# A nanobody interface on the putative HNH nuclease YajD

The surface of the putative HNH nuclease YajD covered by this nanobody was formed by two stretches of chain. A helix near the N terminus displayed hydrophobic side chains among charged ones, and beside it lay a more polar segment running from a helix into a loop.

Target sequence: MKKELLKAIIEGNVRKFYKSIEWIKKRAEILLRDNNECQKCKKKGLFSLAECVHHIKHLKSHPELALTDSNLISLCNACHNEEHPEKLKKIEPKKKFSNEERWE

Starting nanobody: QVQLQESGGGLVQAGGSLRLSCAASGYILIIDNRAWYRQAPGKEREFVAAIFASGYTVYADSVKGRFTISRDNAKNTVYLQMNSLKPEDTAVYYCAALISSGLGTRLYWGQGTQVTVSS

Predicted starting complex, target first:
Amino acid sequence: MKKELLKAIIEGNVRKFYKSIEWIKKRAEILLRDNNECQKCKKKGLFSLAECVHHIKHLKSHPELALTDSNLISLCNACHNEEHPEKLKKIEPKKKFSNEERWE
Amino acid sequence: QVQLQESGGGLVQAGGSLRLSCAASGYILIIDNRAWYRQAPGKEREFVAAIFASGYTVYADSVKGRFTISRDNAKNTVYLQMNSLKPEDTAVYYCAALISSGLGTRLYWGQGTQVTVSS
Repeated sequence: MKKELLKAIIEGNVRKFYKSIEWIKKRAEILLRDNNECQKCKKKGLFSLAECVHHIKHLKSHPELALTDSNLISLCNACHNEEHPEKLKKIEPKKKFSNEERWE
Repeated sequence: QVQLQESGGGLVQAGGSLRLSCAASGYILIIDNRAWYRQAPGKEREFVAAIFASGYTVYADSVKGRFTISRDNAKNTVYLQMNSLKPEDTAVYYCAALISSGLGTRLYWGQGTQVTVSS
């Protein structure tokens, strides 16, 4: 990952990473790997279309794993929300979180 | 509110060493990424080094091999060990922190500490 993206993440500008060509290409690769299916639903024997690609270890704390395939998983929004319980605490703002915030 | 306090700056001869400290106080921290920046008179602020919450470190090319960033989690303090100092290292050094707590994620800056390297 380019040093300028790492510096942006340190300064809290994760949007620069999520708009980068590196991320756009990687996201497409992971969606293809996962057959556009939510992997948590698939494990339960259910089907749901993937709606995002989630960082298992968060981008802000583990930028070294930002483009690592084993740290990336396709999820539907419901399963993604389960991975961010801190965002579900008292407010459920619909799409107030950008894709960058959801991927943290 | 989180506060950052830099210390350890001063005057040193070329070839010498200094250790800067950046102590954080405030709310319980969930993510704590720390970085050092520096600004010489008449120049733009430049990145020096960072340590992520994971322990991953990044260095500017100009300091790689001479400077080492480290963390003491028990004291909420990040250090910058500066060896083989050169006059071009003269600057005000700023600690920056991207800190996540129960109140959200924020970027914080310290007030800076002067480092002066004489020839």

None of these nanobodies was made or assayed, and all structures and binding effects were computed. Each variant was built on the current lead, the best design up to that point, and compared with it. Residues are numbered sequentially along each chain, without an antibody numbering scheme.

## Contacts around target Ile10 and Lys60

The first variant was Phe52Tyr/Thr105Tyr. Phe52, in CDR2, rested against target Ile10 and Pro63, while Thr105, in CDR3, only grazed target Lys60. With the starting design as the baseline, the pair lowered predicted affinity. No reliable binding geometry emerged. An added hydroxyl may have suited the nonpolar surroundings of position 52 poorly, although the bulkier residue at 105 could also have been responsible.

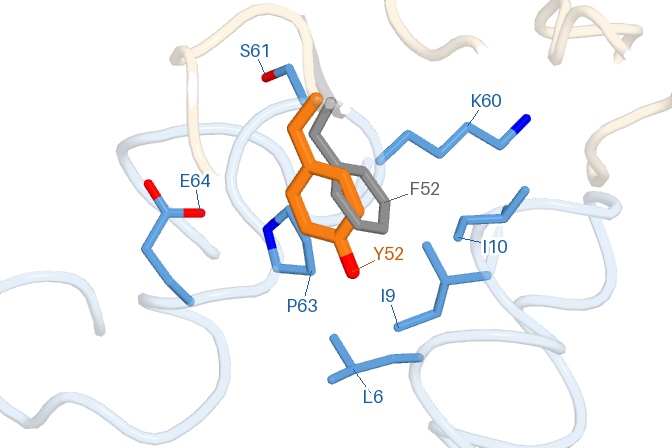
Phe52Tyr laid onto the earlier pose, with the old side chain gray, the new one orange, and target residues, including Ile10 and Pro63, blue. Only one of the repeated predictions is pictured each time, with dashes for its possible hydrogen bonds; the discussion ignores those that don't recur across predictions.

Leu98His changed a CDR3 residue that lay against target Ile10, Gly12 and Lys60. Were the binder to take on this mutation, the expected result would be a loss of binding. The variant could not be placed with confidence. Leucine had bridged both stretches of the site, and a flat, polar imidazole was probably a poor substitute.

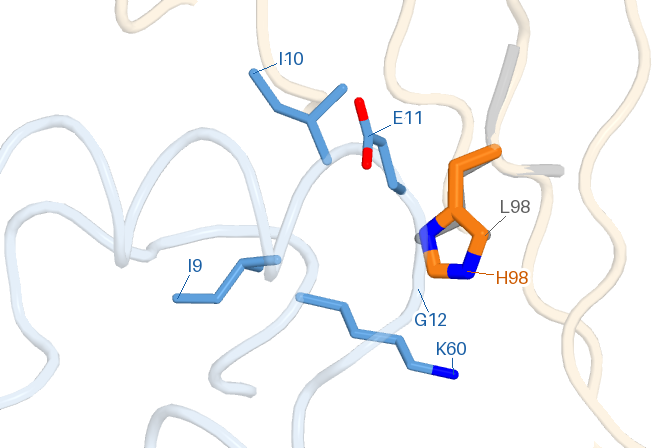
Leu98His laid onto the earlier pose beside target Ile10, Gly12 and Lys60.

In Ala53Lys/Tyr59Gln, the original alanine touched target Ser61, and the tyrosine's backbone hydrogen-bonded to target Lys3. The prediction marked this variant as probably a worse binder. Its contacts were uncertain. Since glutamine can make the same backbone bond, crowding by the long lysine was a plausible cause, but the mutations were not separated.

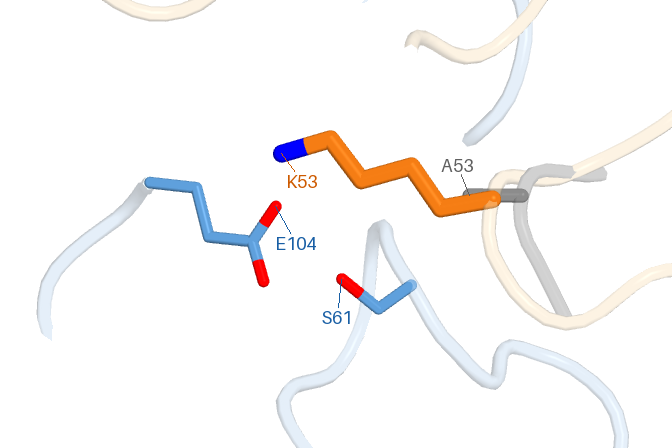
Ala53Lys with target Ser61 and Glu104.

Ile31Asn replaced a CDR1 side chain that leaned on target Lys60. Relative to the current lead, it reduced computed affinity, and no well-defined complex was obtained. Lysine carries its charge at the end of a hydrocarbon chain, which isoleucine may have covered better than a polar amide could.

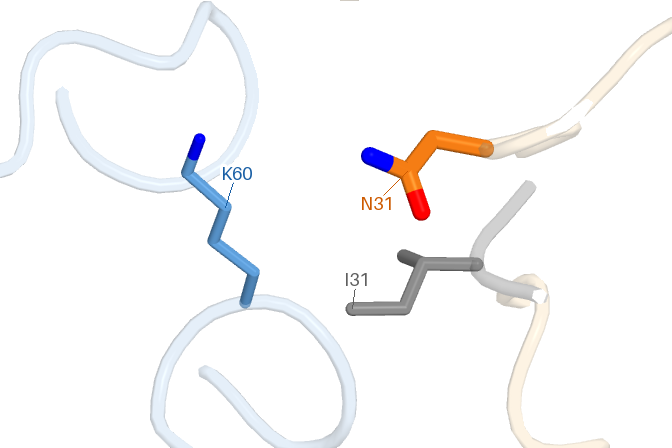
Ile31Asn with target Lys60.

## The CDR2 loop and its neighbors

Ser54Tyr/Tyr59Phe altered two CDR2 residues. Ser54 hydrogen-bonded to the backbone of target Ser61 through both main chain and side chain, bonded to target Glu64, and touched target His62; Tyr59 made the backbone bond to target Lys3. Adopting the pair was predicted to weaken binding. The variant had no dependable placement. Phenylalanine could in principle preserve the bond at 59, so suspicion fell on fitting a large ring into the serine's small polar niche.

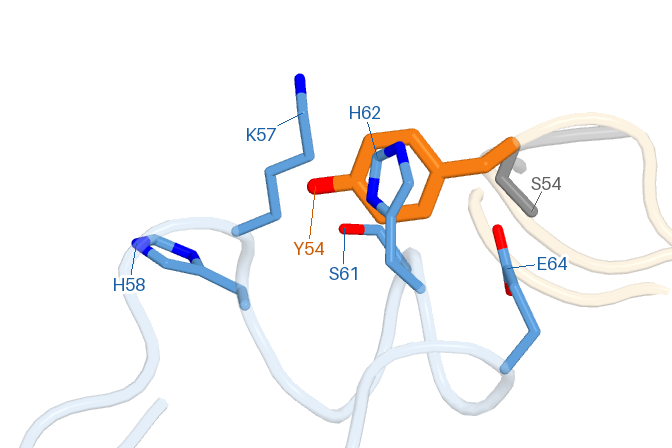
Ser54Tyr overlaid on the earlier pose near target Ser61, His62 and Glu64.

Ala50Gly/Ser54Met exchanged the same serine and removed a methyl group that met target Ile10. This variant was computed to be a probably weaker binder, with an unresolved interface. Methionine has no hydroxyl to reproduce the serine's bonds, and glycine gives up packing while loosening the backbone. Either could have contributed.

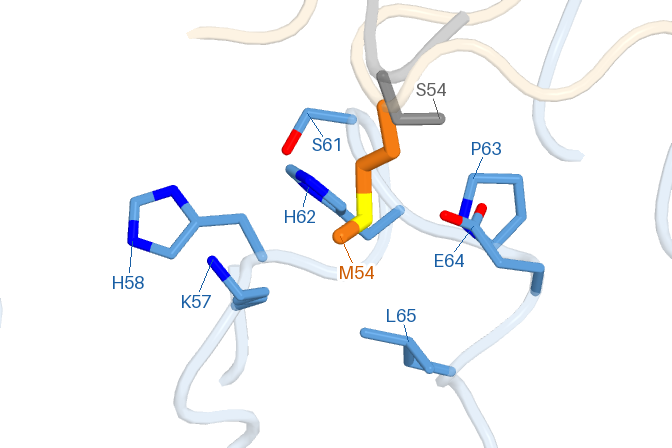
Ser54Met overlaid on the earlier pose near target Ser61, His62, Pro63 and Glu64.

Tyr56Phe/Ser101Thr involved a tyrosine lying against target Leu6 and Glu64, and a CDR3 serine without a persistent contact. The pair kept predicted affinity at about the level of the current lead and was not retained. Phe56 touched the same residues, and framework Phe47 gained contact with target Ile10. The ring at 56 thus seemed sufficient without its hydroxyl.

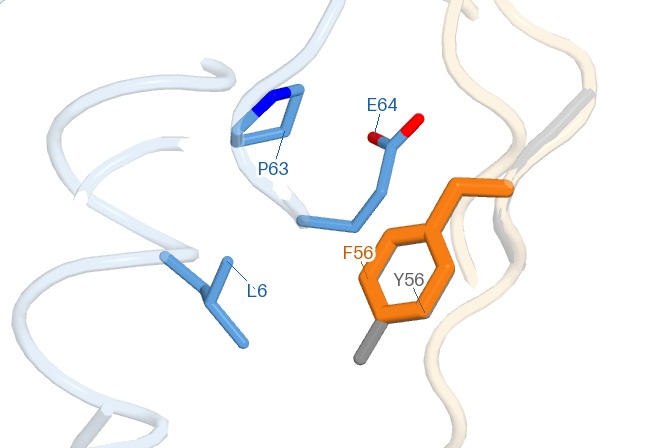
Tyr56Phe with target Leu6, Pro63 and Glu64.

Asn33Ser/Phe52Leu shortened a CDR1 residue hydrogen-bonded to the backbone of target Lys60 and replaced the ring on target Ile10 and Pro63. Were the binder to carry both, its modelled binding would suffer. No trustworthy contacts could be assigned. Leucine may have covered the hydrophobic patch less fully than phenylalanine, but this pair alone could not apportion the loss.

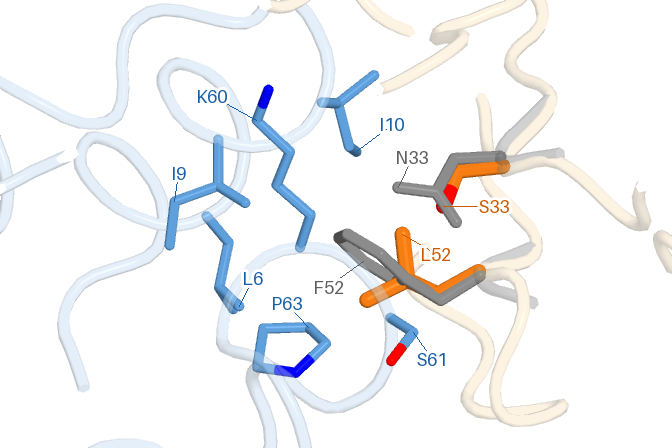
Asn33Ser/Phe52Leu laid onto the earlier pose near target Ile10, Lys60 and Pro63.

Ser54Leu changed only the serine that engaged target Ser61, His62 and Glu64. The prediction pointed to a probably poorer binder, whose position remained uncertain. Tyrosine, methionine and leucine at 54 had now all accompanied losses, and this single mutation supported the inference that the site favored a small hydrogen-bonding side chain.

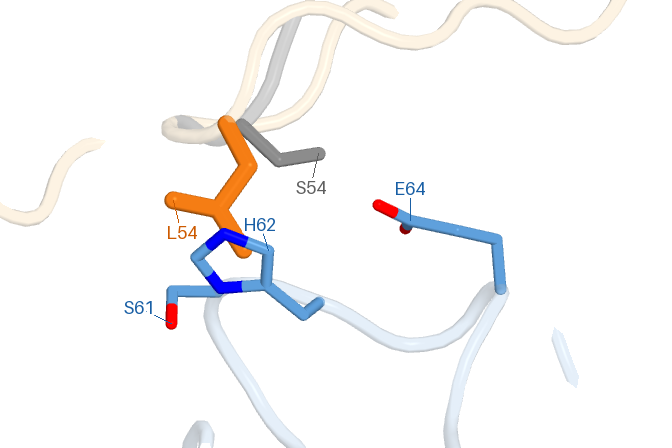
Ser54Leu laid onto the earlier pose beside target Ser61, His62 and Glu64.

## CDR1, CDR3 and the hydrophobic patch

Ile30Tyr changed a CDR1 residue that had no lasting contact with the target. Against the current lead, still the starting design, it raised predicted affinity and was carried forward. Tyr30 only brushed target Glu104, but binder Phe47 gained contact with target Ile10, and binder Leu98 with target Glu11. The benefit may therefore have come partly from closer seating elsewhere.

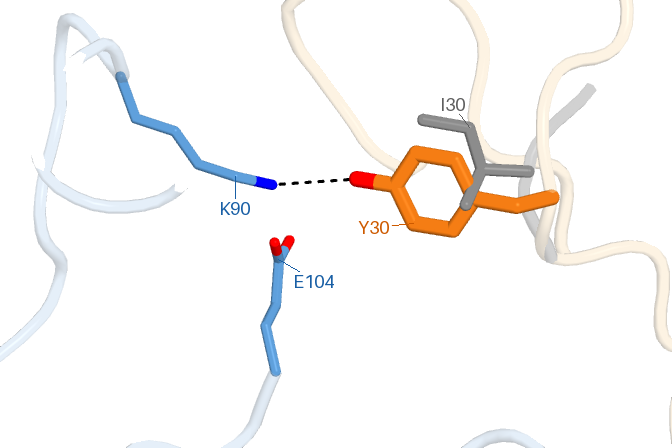
Ile30Tyr with target Lys90 and Glu104.

Gly102Arg/Leu107Phe lay in CDR3, where the glycine had no regular partner and the leucine rested on target Glu11. Taking on both was expected to improve binding, and this variant became the current lead. Phe107 kept the contact with Glu11, while Arg102 made no stable contact. A broader ring may have covered the glutamate's methylene groups better, but the contacts did not establish which mutation helped.

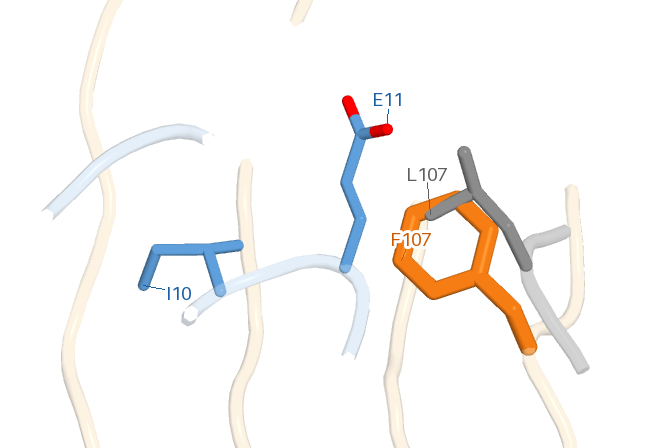
Leu107Phe with target Ile10 and Glu11.

Tyr30Asn removed a ring that, in the current lead, lay against target His58. The calculation classed it as probably a far worse binder, and gave no convincing bound arrangement. Asparagine presumably lacked the reach and flat surface to cover the histidine. Tyrosine had now outperformed both an aliphatic and a small polar residue here.

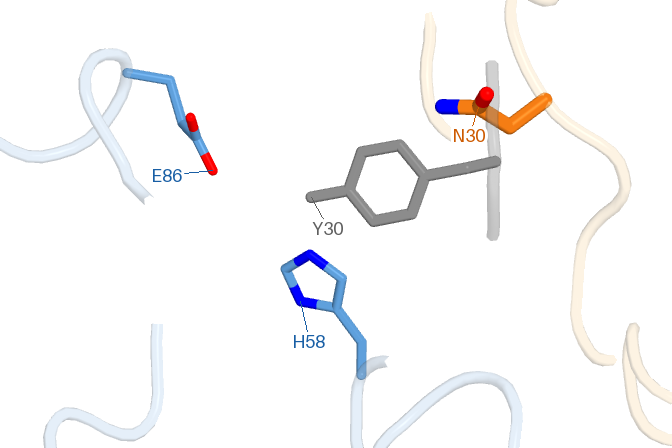
Tyr30Asn superimposed on the earlier pose with target His58 and Glu86.

Ile31Tyr/Leu98Asn changed the isoleucine on target Lys60 and the leucine that now spanned target Ile10, Glu11, Gly12 and Lys60. Compared with the current lead, the pair sharply lowered predicted affinity. The interface could not be modelled reliably. As with Leu98His, polarity at 98 was a likely liability, though the larger ring at 31 may have added to it.

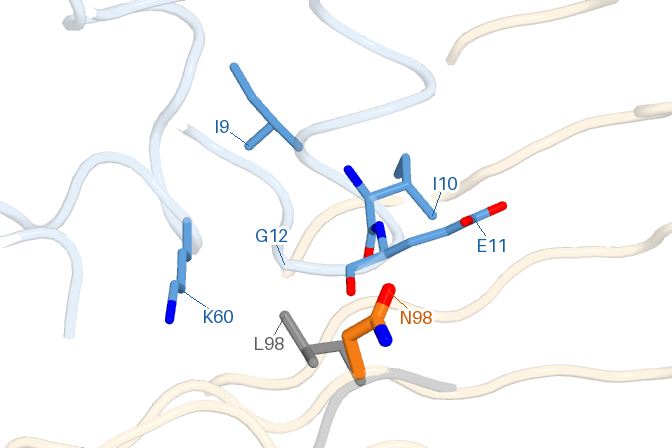
Leu98Asn superimposed on the earlier pose near target Ile10, Glu11, Gly12 and Lys60.

Ala35Trp enlarged a residue that only just reached target Ile10. Were the binder to acquire it, the predicted result would be a large loss of binding. No clear docking arrangement remained. A light contact need not mean spare room, and the indole probably obstructed the approach of the target helix.

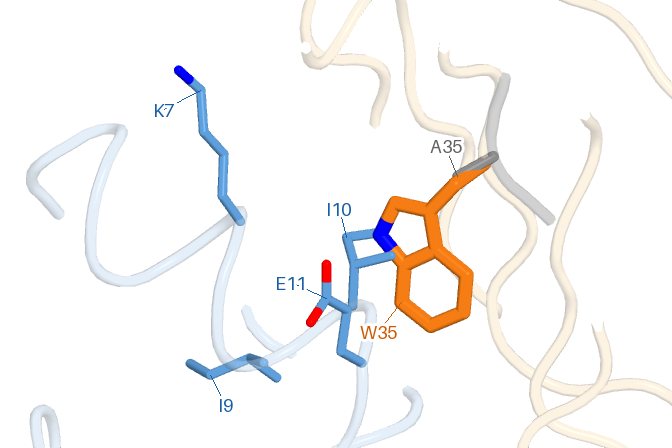
Ala35Trp superimposed on the earlier pose near target Lys7, Ile10 and Glu11.

Phe52Val replaced a ring that by now contacted target Leu6, Ile9, Ile10 and Pro63. It was predicted to be, in all likelihood, a much weaker binder, and its placement was unsettled. Valine is hydrophobic but was probably too short to span this patch. Together with the pairs containing tyrosine and leucine, this suggested a preference for an unsubstituted aromatic ring.

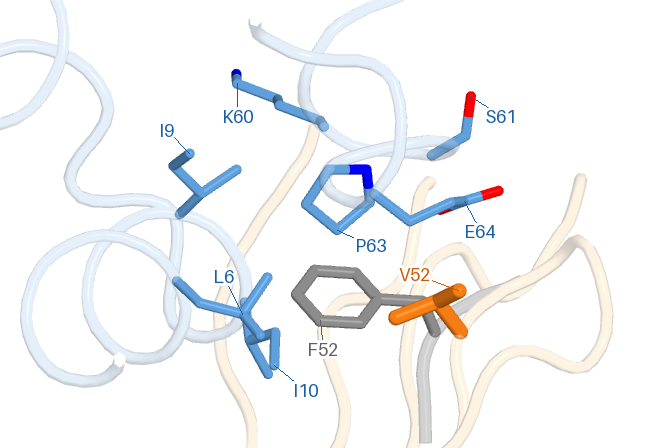
Phe52Val with target Leu6, Ile9, Ile10 and Pro63.

## The loops facing target Ile10, His58 and Ser61

Ser100Arg/Ser101Thr changed adjacent CDR3 serines, neither of which consistently touched the target. With the current lead as the baseline, the pair raised computed affinity, and both were kept. Arg100 lightly touched target His58, Thr101 had no steady partner, and the nanobody shifted on the target.

In CDR1, Tyr30 moved from target His58 to Ser61, and Asp32 replaced Ile31 against target Lys60. Binder Asn33 transferred its hydrogen bond from the backbone of target Lys60 to that of Ile10. The gain may have arisen from this reseating. Ser101Thr had earlier appeared in a neutral pair, which hinted at a role for arginine without isolating it.

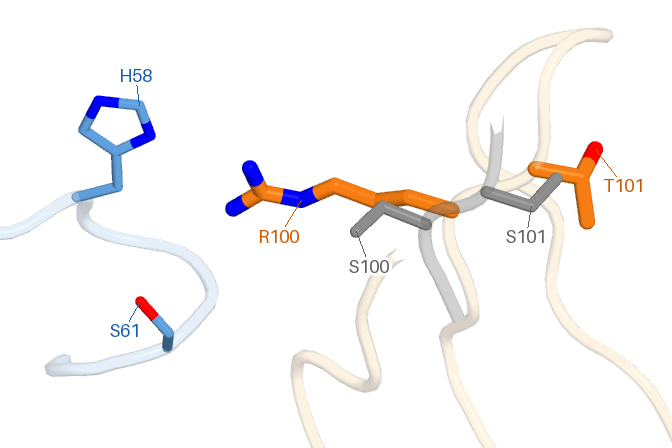
Ser100Arg/Ser101Thr near target His58 and Ser61, with the old binder laid onto the new pose.

Asn33Ser, this time alone, shortened the residue that now touched target Ile10 and bonded to its backbone. Adopting it was predicted to strengthen binding, and the variant became the current lead. Ser33 kept the hydrogen bond without the packing contact, and binder Leu98 gained contact with target Glu11. The shorter side chain perhaps allowed a closer fit. The earlier loss with Asn33Ser/Phe52Leu could thus have reflected the leucine, or the different hydrogen-bond partner of position 33 at that stage.

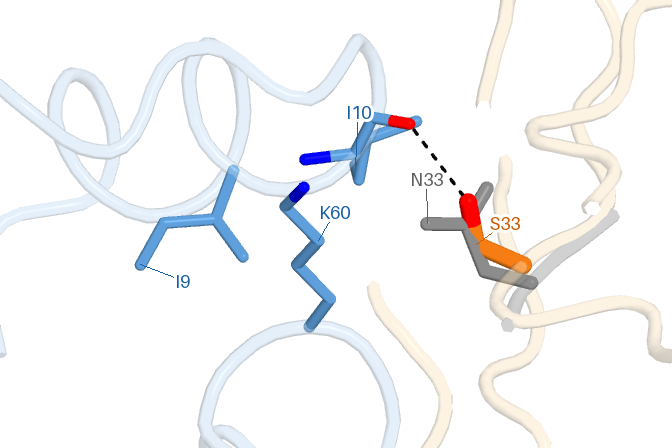
Asn33Ser with target Ile9, Ile10 and Lys60.

Ser33Arg/Ala53Thr enlarged both the serine bonded to target Ile10 and the alanine against target Ser61. The prediction marked it as probably a far worse binder, with no credible bound geometry. Arginine may have been too long for a position so near the target backbone, and branched threonine may have crowded Ser61. Their effects could not be separated.

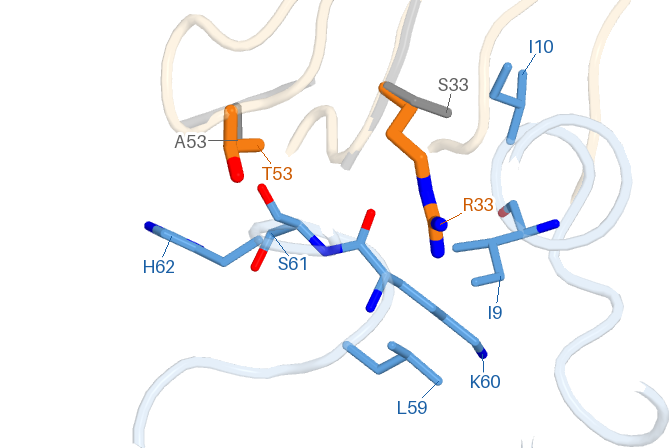
Ser33Arg/Ala53Thr laid onto the earlier pose near target Ile10, Lys60 and Ser61.

## The whole interface

The best design carried Ile30Tyr/Asn33Ser/Ser100Arg/Ser101Thr/Gly102Arg/Leu107Phe. It was predicted to bind far better than the starting nanobody, and its interface was modelled with confidence.

Final sequence: QVQLQESGGGLVQAGGSLRLSCAASGYILYIDSRAWYRQAPGKEREFVAAIFASGYTVYADSVKGRFTISRDNAKNTVYLQMNSLKPEDTAVYYCAALIRTRLGTRFYWGQGTQVTVSS

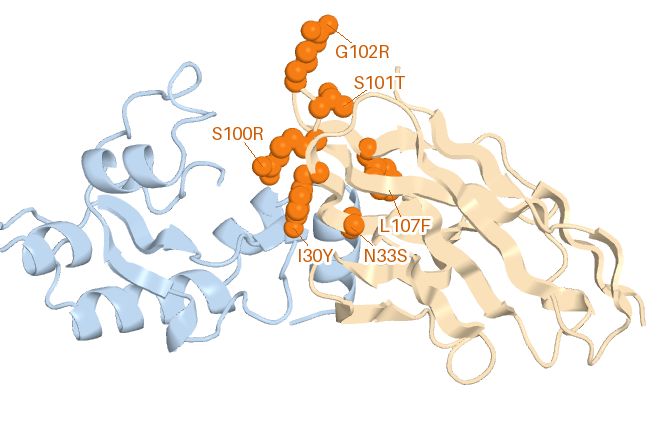
The final complex, with the target pale blue, the binder pale orange, and side chains that differ from the start as orange spheres.

The predictions favored a binder that surrounded target Ile10 with nonpolar side chains: Phe47, Ala50, Phe107 and especially Phe52, which also reached target Pro63. Nearby, they favored leucine at binder position 98, against target Glu11, Gly12 and Lys60. Either tyrosine or phenylalanine appeared acceptable at 56.

Near the target backbone, the preference was for small hydrogen-bonding residues, with Ser54 engaging target Ser61 and Glu64 and, in the final pose, Ser33 engaging target Ile10. Tyrosine was preferred at 30, where it joined binder Ala53 against target Ser61. Binder Tyr37 bonded to target Glu11, while the Tyr59 backbone and an Asp61 salt bridge held target Lys3, although these contacts were never examined in isolation. The CDR3 arginines accompanied predicted gains despite little direct contact.

The changes to avoid, according to the predictions, were bulk at binder positions 35 and 54, and probably at 33 and 53; polar residues at 98; asparagine at 31, at least in the starting pose; and loss of the aromatic ring at 30 or 52.